Minibinder design against a DUF192 domain-containing protein

Target, a DUF192 domain-containing protein from Candidatus Altarchaeales: MMKIVNKTRRFTIAEDAEFAKTFFQRFRGLMLSKPRNLVIVATKETIKHTTIHTCFMRFPLNVLWLNSDLEVVCGAKKTGNWRIFKPDKPAKYVVEIGVGNIKNTKVGDRIEFVE

Starting design, a 77-residue minibinder: MREKLKALLKFLIKAALEEYKSRKDESREDIEKVIGILVNAYMNLNEEDFSEENLPDIEDITPEQAKEAVKIAEELQ

The predicted pose of the binder on its target:
């Protein structure tokens, strides 16, 4: 369980999030769940392994894709359900926010995961 | 455990197929790819050497494979 912080702009994006590391954790994501937050961890910094789906979602998401240095490379606000989203640059982490606010986070901002 | 996972996958395939049939926009292609992943997982559970590592990523599903997966999903009903 961890907090997600925008270090560059000095605010908390989310107070509580979980990691998803295995294939099924990453595929399942937040399917059929109450609003919550998830950080998907890819095995490599790629577009392929950080492509996500919103199938079976019950709430909209704000999404940030981060590189290995925890810098935002791409984002999507209020994603619809039953779609596929991918970053336009390689990423290592996908931050999925259901309970929280990304506010004015933008490409290049540095993120911190605080356990 | 294996039978419970098969039942779950069948349920998810049915739900995804229902959503696919109800959609008339470009989301249909995305849903087809997700059905592809679910069907592949379901079929791989019948293999004695099942492994998570052998499951395709969303990016690995071609449009042709996705359409074939929809056909298989319909047959599972």
């Amino acid at each position: 369980m961890m907090k997600i912080v925008n270090k560059t702009r000095r605010f908390t994006i989310a107070e509580d999030a979980e990691f998803a590391k295995t294939f099924f954790q990453r595929f399942r994501g937040l399917m059929l769940s109450k609003p919550r937050n998830l950080v998907i961890v890819a095995t490599k910094e790629t577009i392929k392994h950080t492509t996500i789906h919103t199938c079976f979602m019950r709430f909209p998401l704000n999404v940030l894709w981060l590189n290995s240095d925890l810098e935002v490379v791409c984002g999507a606000k209020k994603t619809g359900n039953w779609r596929i989203f991918k970053p336009d640059k390689p990423a290592k982490y996908v931050v999925e926010i259901g309970v929280g606010n990304i506010k004015n986070t933008k490409v290049g901002d540095r993120i911190e995961f605080v356990e | 455990m294996r039978e419970k996972l098969k039942a779950l996958l069948k349920f998810l395939i049915k739900a995804a197929l229902e959503e696919y049939k109800s959609r008339k926009d470009e989301s249909r292609e995305d849903i087809e790819k997700v059905i592809g992943i679910l069907v592949n997982a379901y079929m791989n559970l019948n293999e004695e050497d099942f492994s998570e590592e052998n499951l395709p990523d969303i990016e690995d599903i071609t449009p042709e494979q996705a359409k074939e997966a929809v056909k298989i999903a319909e047959e599972l009903q």

The site combined exposed hydrophobic side chains with several basic ones. In the starting model, binder helix 1 lay against target Met31, Phe56 and Trp82, while helix 2 met target Phe27, His53, Cys55 and the stretch from Trp82 to Ile84. A long binder loop after helix 2 passed over target Phe23 and Phe24, then brought acidic residues up to target Lys48, His49, Thr51 and Lys86.

All structures and binding outcomes described here were predicted by computation, and none was measured. Each variant carried one mutation and was compared with the current lead, the best design up to that point, which at first was the starting design.

Variant 1. Binder Arg23, in the loop after helix 1, was changed to Glu. The arginine had hydrogen-bonded to target Asn81 and rested against target Trp82. The mutation was predicted to weaken binding, and the starting design remained the current lead. The variant could not be placed reliably on the target, so its contacts were unknown. Arginine's long chain and flat, positive tip suit an aromatic ring, and the shorter, negative glutamate was probably a poorer partner for Trp82.

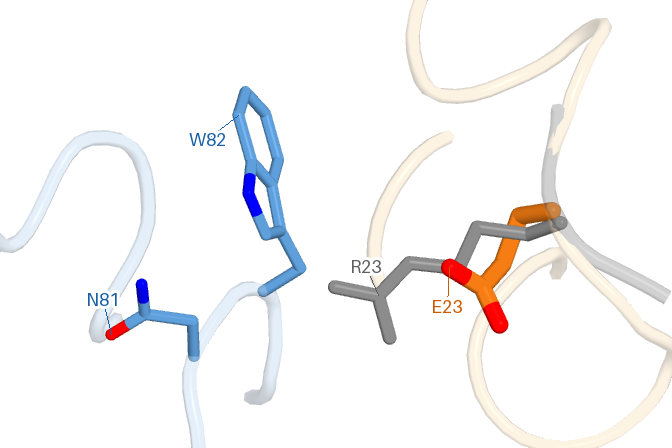
Binder Arg23 to Glu beside target Asn81 and Trp82, with the old side chain in gray, the new one in orange and target residues in blue. Throughout, dashed lines are the polar contacts of just the one model drawn; the description keeps to bonds found in a majority of the models.

Variant 2. In helix 2, binder Asp30 was mutated to Tyr. The aspartate had packed against target Arg83 and Ile84, forming a salt bridge with the arginine and a hydrogen bond to the isoleucine's backbone. Predicted affinity fell sharply, and the mutation was dropped. No trustworthy binding pose emerged. A carboxylate can pair with a positive side chain while accepting a hydrogen bond from a backbone amide, and neutral tyrosine presumably could not fill that double role.

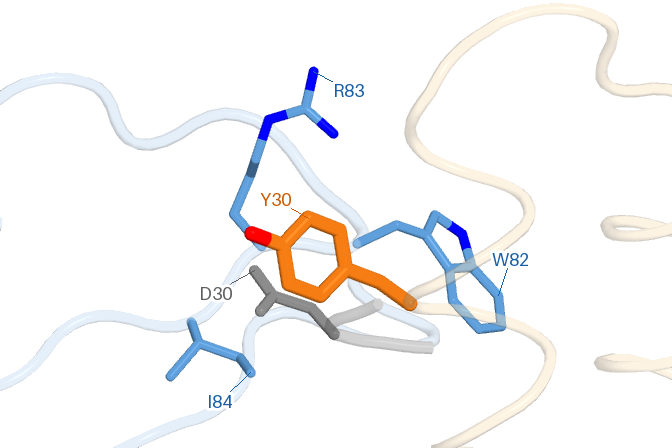
Binder Asp30 to Tyr, shown with target Trp82, Arg83 and Ile84.

Variant 3. Binder Asp30, with its salt bridge to target Arg83 and hydrogen bond to the target Ile84 backbone, was next changed to Trp. This was computed to be strongly unfavorable, and the current lead stayed as it was. The placement of the binder was again uncertain. Tryptophan can stack against arginine, but it has no negative charge and is a poor hydrogen-bond acceptor, so the loss of the carboxylate was the likely problem here too.

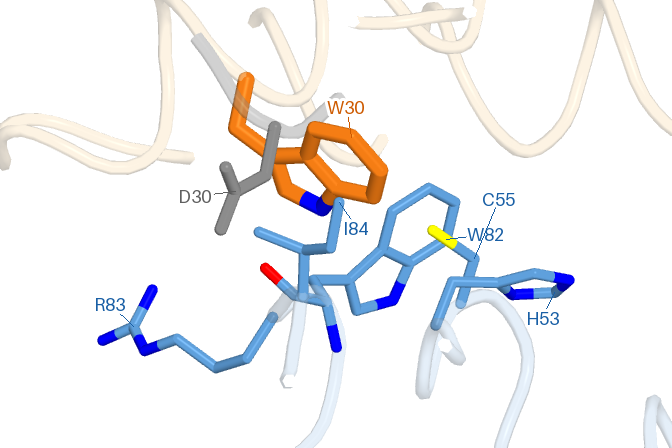
Binder Asp30 to Trp, shown with target His53, Cys55, Trp82, Arg83 and Ile84.

Variant 4. Binder Glu59, in the long loop, was mutated to Arg. It had touched target Lys48 and Thr51, hydrogen-bonded to that threonine and formed a salt bridge with target Lys86. Predicted affinity was lower, so Glu59 was retained. The model gave no dependable pose from which to read new contacts. Reversing the charge near Lys48 and Lys86 would be expected to turn attraction into repulsion.

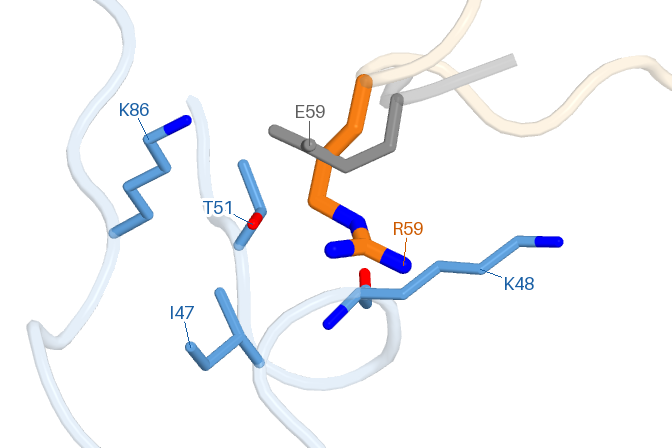
Binder Glu59 to Arg, with the variant superimposed on the earlier design's pose beside target Ile47, Lys48, Thr51 and Lys86.

Variant 5. In the same loop, binder Asp57 was changed to Glu. The aspartate had lain against target Lys48 and hydrogen-bonded to target His49. Predicted affinity increased, and this variant became the current lead. Glu57 packed against both Lys48 and His49 and, although the hydrogen bond was gone, formed a new salt bridge with target Arg26. The extra methylene probably let the same negative charge reach an arginine that had been too far away.

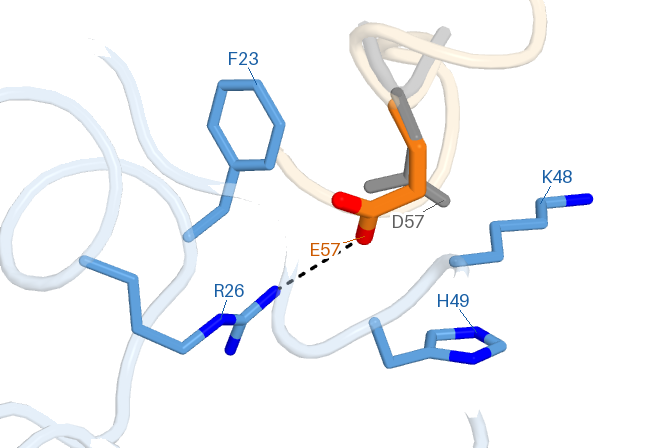
Binder Asp57 to Glu, shown with target Phe23, Arg26, Lys48 and His49.

Variant 6. Binder Asp60, a loop residue salt-bridged to target Lys48, was mutated to Glu. Predicted affinity was essentially unchanged, and the current lead kept Asp60. Glu60 preserved the salt bridge and also packed against Lys48, while binder Glu57 lost its own packing on that lysine. One contact seemed to have been traded for another. With a flexible lysine already within reach, a longer acid apparently had little to add.

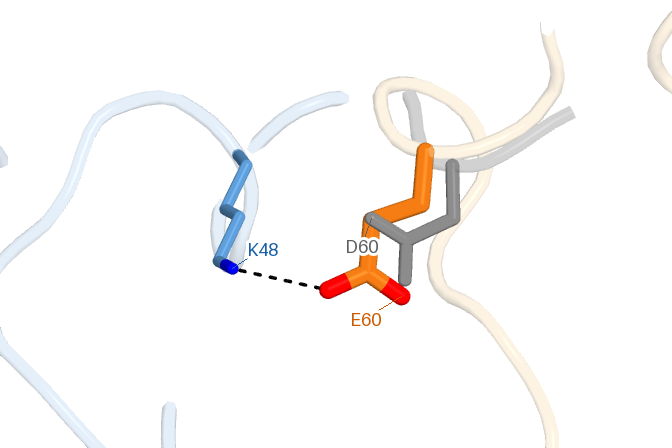
Binder Asp60 to Glu next to target Lys48.

Variant 7. Binder Ala16, in helix 1, was changed to Arg. In the current lead its methyl group sat against target Phe56 and Trp82. The mutation was predicted to weaken binding greatly and was not carried forward. The complex could not be modelled with confidence. Alanine lets a helix come very close to aromatic rings, and a long, charged side chain probably found neither room nor a suitable partner there.

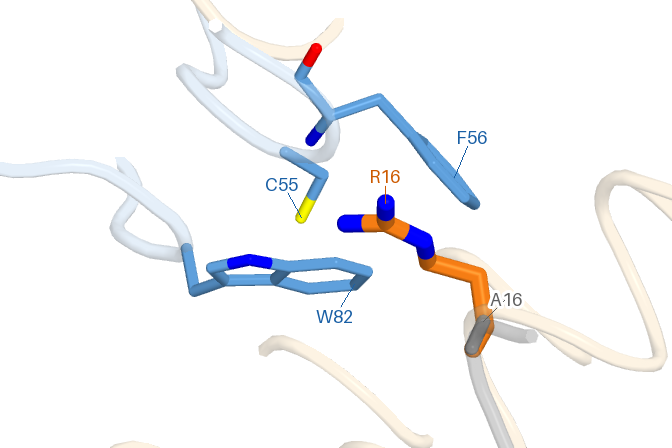
Binder Ala16 to Arg, with the variant overlaid on the earlier design's pose near target Cys55, Phe56 and Trp82.

Variant 8. Binder Asn44, in helix 2, was mutated to Ser. The asparagine had made no consistent contact with the target. The change was computed to be favorable, and Ser44 joined Glu57 in the current lead. The serine had no lasting contact with the target either, so the interface did not explain the gain. An effect on the binder's own conformation was possible but was not shown.

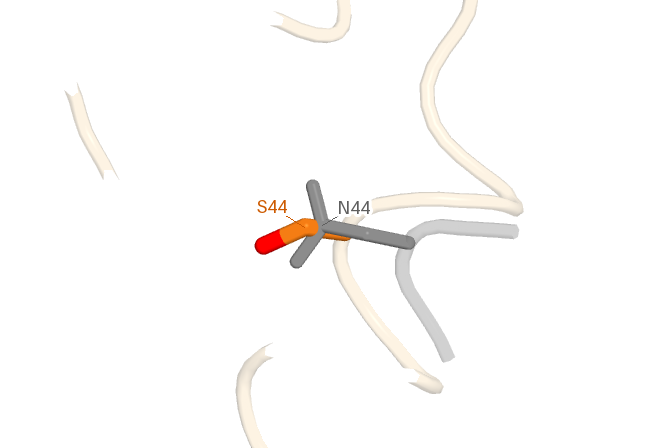
Binder Asn44 to Ser, with no target residue near enough to be drawn.

Variant 9. Binder Ser27, in helix 2, was changed to Ile. The serine had only grazed target Trp82 and Arg83. Predicted affinity was much lower, and the serine stayed. Ile27 did pack against both target residues, but binder Arg23 lost its contact with Trp82. The bulky, branched side chain may have crowded this corner of the interface, disturbing an arrangement worth more than the added hydrophobic surface.

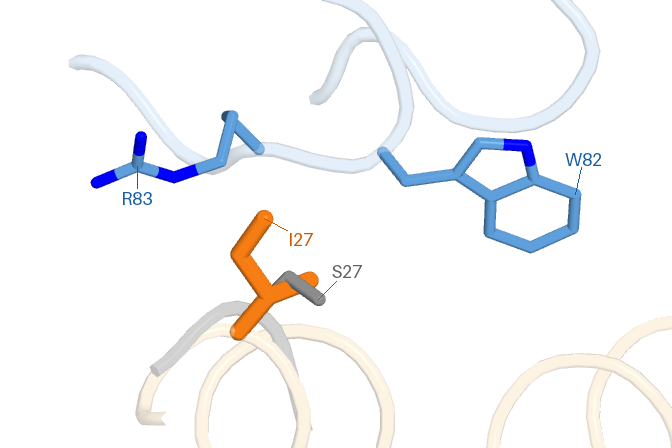
Binder Ser27 to Ile, shown with target Trp82 and Arg83.

Variant 10. Further along helix 2, binder Leu38 was mutated to Met. The leucine had packed against target Phe27. The mutation was predicted to strengthen binding greatly, and the current lead now carried Met38, Ser44 and Glu57. Met38 had the same partner, Phe27, so the contacts alone did not account for the size of the gain. Methionine is unbranched and flexible, and its sulfur interacts well with aromatic rings, so it may have fitted the phenylalanine more closely.

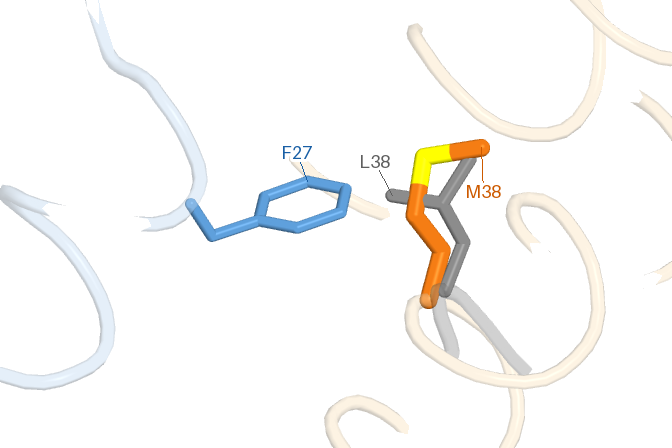
Binder Leu38 to Met next to target Phe27.

Variant 11. Binder Asp30 was changed to Thr. In the current lead it still packed on target Arg83 and Ile84, with its salt bridge and backbone hydrogen bond intact. Predicted affinity decreased steeply, and the mutation was discarded. Thr30 touched target Trp82, Arg83 and Ile84 but made neither polar interaction. Binder Ser27 gained a hydrogen bond to the Trp82 backbone, while binder Leu12 lost contact with target Met31 and binder Val34 with Ile84. Since a small residue had now fared as poorly as the large aromatics, the missing carboxylate was a better explanation than bulk alone.

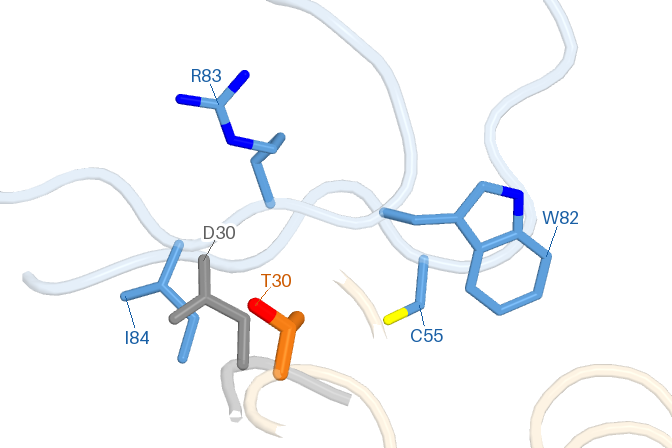
Binder Asp30 to Thr, shown with target Cys55, Trp82, Arg83 and Ile84.

Variant 12. Binder Ile37, a helix 2 residue resting on target Phe27, was mutated to Met. This was computed to be highly unfavorable, so Ile37 was kept. Met37 still touched Phe27 and also reached target Phe23, which left the loss unexplained by contacts. The more rigid isoleucine may have filled its space better. The benefit of methionine at position 38 did not extend to its neighbor, even against the same ring.

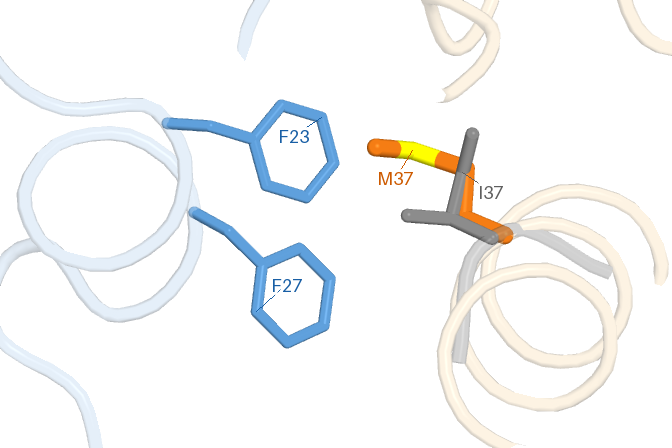
Binder Ile37 to Met, shown with target Phe23 and Phe27.

Variant 13. Binder Ala41, in helix 2, was changed to Gly. The alanine had packed against target Phe24 in the current lead. Predicted affinity decreased, and the lead was unchanged. Gly41 made no persistent contact with the target. Removing the methyl group probably cost a small but useful hydrophobic contact, and glycine may also have made the helix less stable.

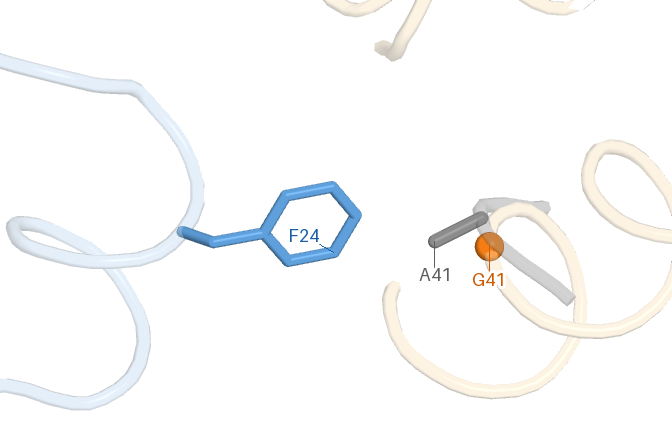
Binder Ala41 to Gly next to target Phe24.

Variant 14. Binder Met38, which lay against target Phe27, was mutated to Ile. Predicted affinity was far lower, and Met38 remained in the current lead. Ile38 still touched Phe27, but binder Leu5 lost its packing on target Phe24, and binder Glu52 lost a hydrogen bond to the backbone of target Phe23. Branching close to the backbone may have shifted how the binder sat on this aromatic patch. Leucine, isoleucine and methionine are similar in size and all reached Phe27, which suggested that methionine's advantage lay in its shape or its sulfur.

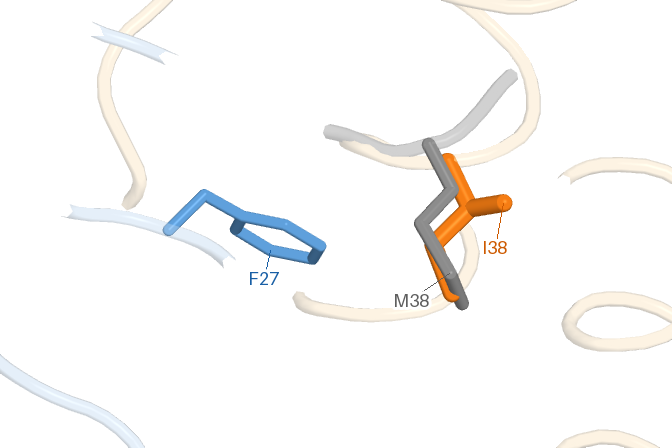
Binder Met38 to Ile next to target Phe27.

Variant 15. In helix 1, binder Leu12 was changed to Ile. The leucine had touched both target Met31 and target Phe56. The mutation was predicted to weaken binding and was set aside. Ile12 kept the contact with Phe56 but no longer met Met31. Isoleucine carries its branch nearer the backbone, so it probably could not span the two target residues as leucine had.

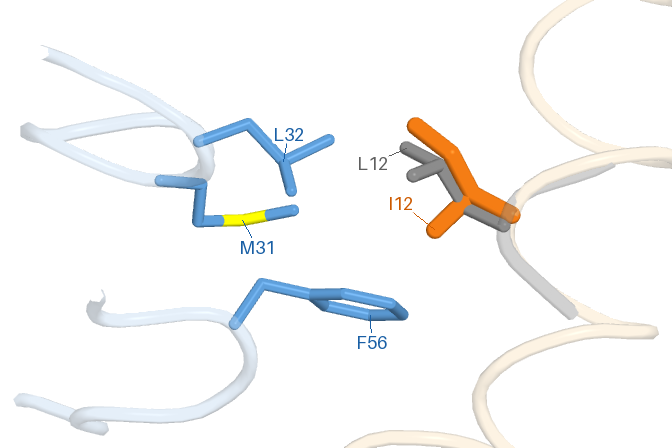
Binder Leu12 to Ile, shown with target Met31, Leu32 and Phe56.

Variant 16. Binder Glu26, in helix 2, was mutated to Tyr. The glutamate had been only marginally in contact with target Arg83. Predicted affinity was lower, and the current lead kept Glu26. Tyr26 packed against Arg83 and hydrogen-bonded to it, so the new contacts did not explain the result. A negative charge near the arginine may have been useful even without a direct salt bridge.

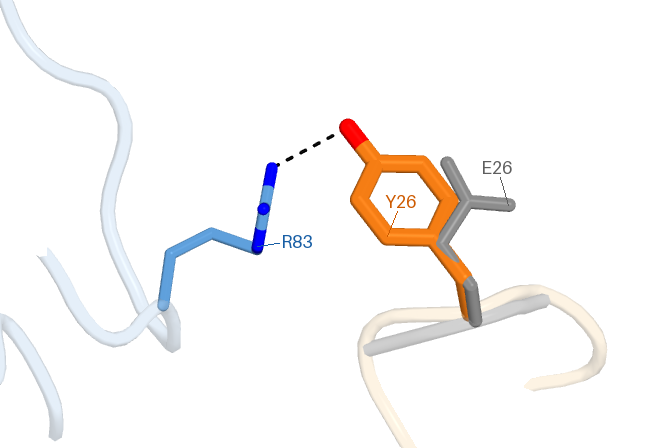
Binder Glu26 to Tyr next to target Arg83.

Variant 17. Binder Leu9, a helix 1 residue with no regular target contact, was changed to Pro. The change was computed to be unfavorable and was not adopted. Pro9 likewise made no stable contact with the target. Proline lacks the amide hydrogen needed for helical hydrogen bonding, so it probably distorted the helix that presented binder Leu12 and Ala16 to the target.

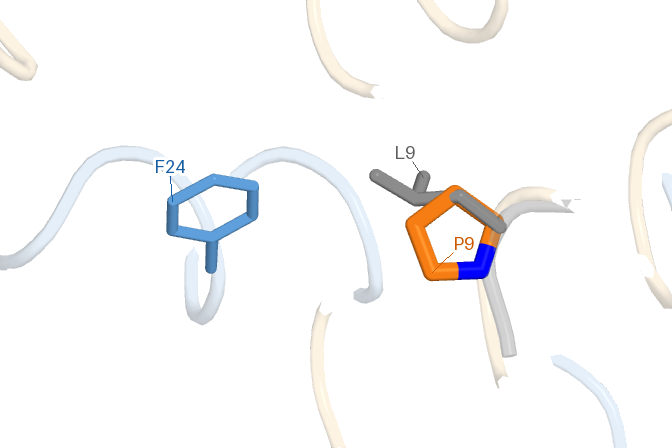
Binder Leu9 to Pro, shown with target Phe24.

The best design overall came from variant 10 and carried Leu38 to Met, Asn44 to Ser and Asp57 to Glu. Its predicted affinity was much higher than that of the starting design, and its interface was modelled with confidence.

Final design: MREKLKALLKFLIKAALEEYKSRKDESREDIEKVIGIMVNAYMSLNEEDFSEENLPEIEDITPEQAKEAVKIAEELQ

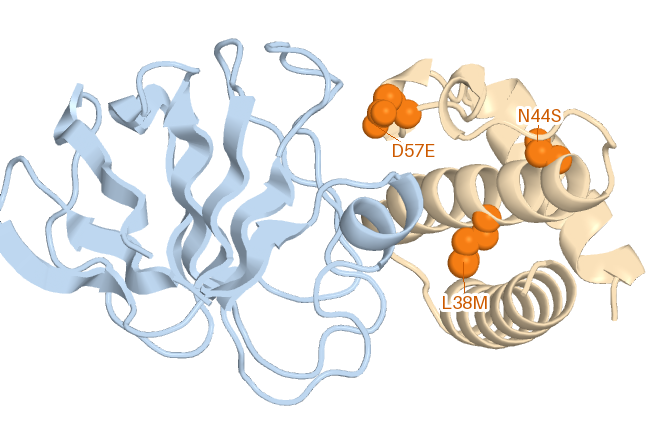
The whole final complex, with the target in pale blue, the binder in pale orange and the side chains that differ from the start as orange spheres.

Against this target, the predictions favored well-fitted hydrophobic side chains on the aromatic surfaces. At target Phe27, they preferred binder Met38 to leucine or isoleucine, and Ile37 to methionine. Binder Ala41 served target Phe24 better than glycine, Leu12 spanned target Met31 and Phe56, and the small Ala16 suited the approach to Phe56. Binder Arg23 was preferred to glutamate beside target Trp82. Binder Val34 and Ile58 packed against target His53 and Ile84, and Leu55 against target Phe23 and Phe24, though these positions were not varied.

The predictions also favored acids facing the target's basic residues. Binder Asp30, paired with target Arg83 and the Ile84 backbone, tolerated none of the replacements tried. Binder Glu57 had the length to reach target Arg26, Glu59 paired with target Lys86, and either acid at position 60 served target Lys48. Away from the interface, serine was preferred at binder position 44 for reasons that remained unclear. The changes to avoid, by these predictions, were removing or reversing the negative charge at binder positions 26, 30 and 59, adding bulk at 16 or 27, branching near the backbone at 12 or 38, and putting glycine or proline into the helices at 41 and 9, respectively.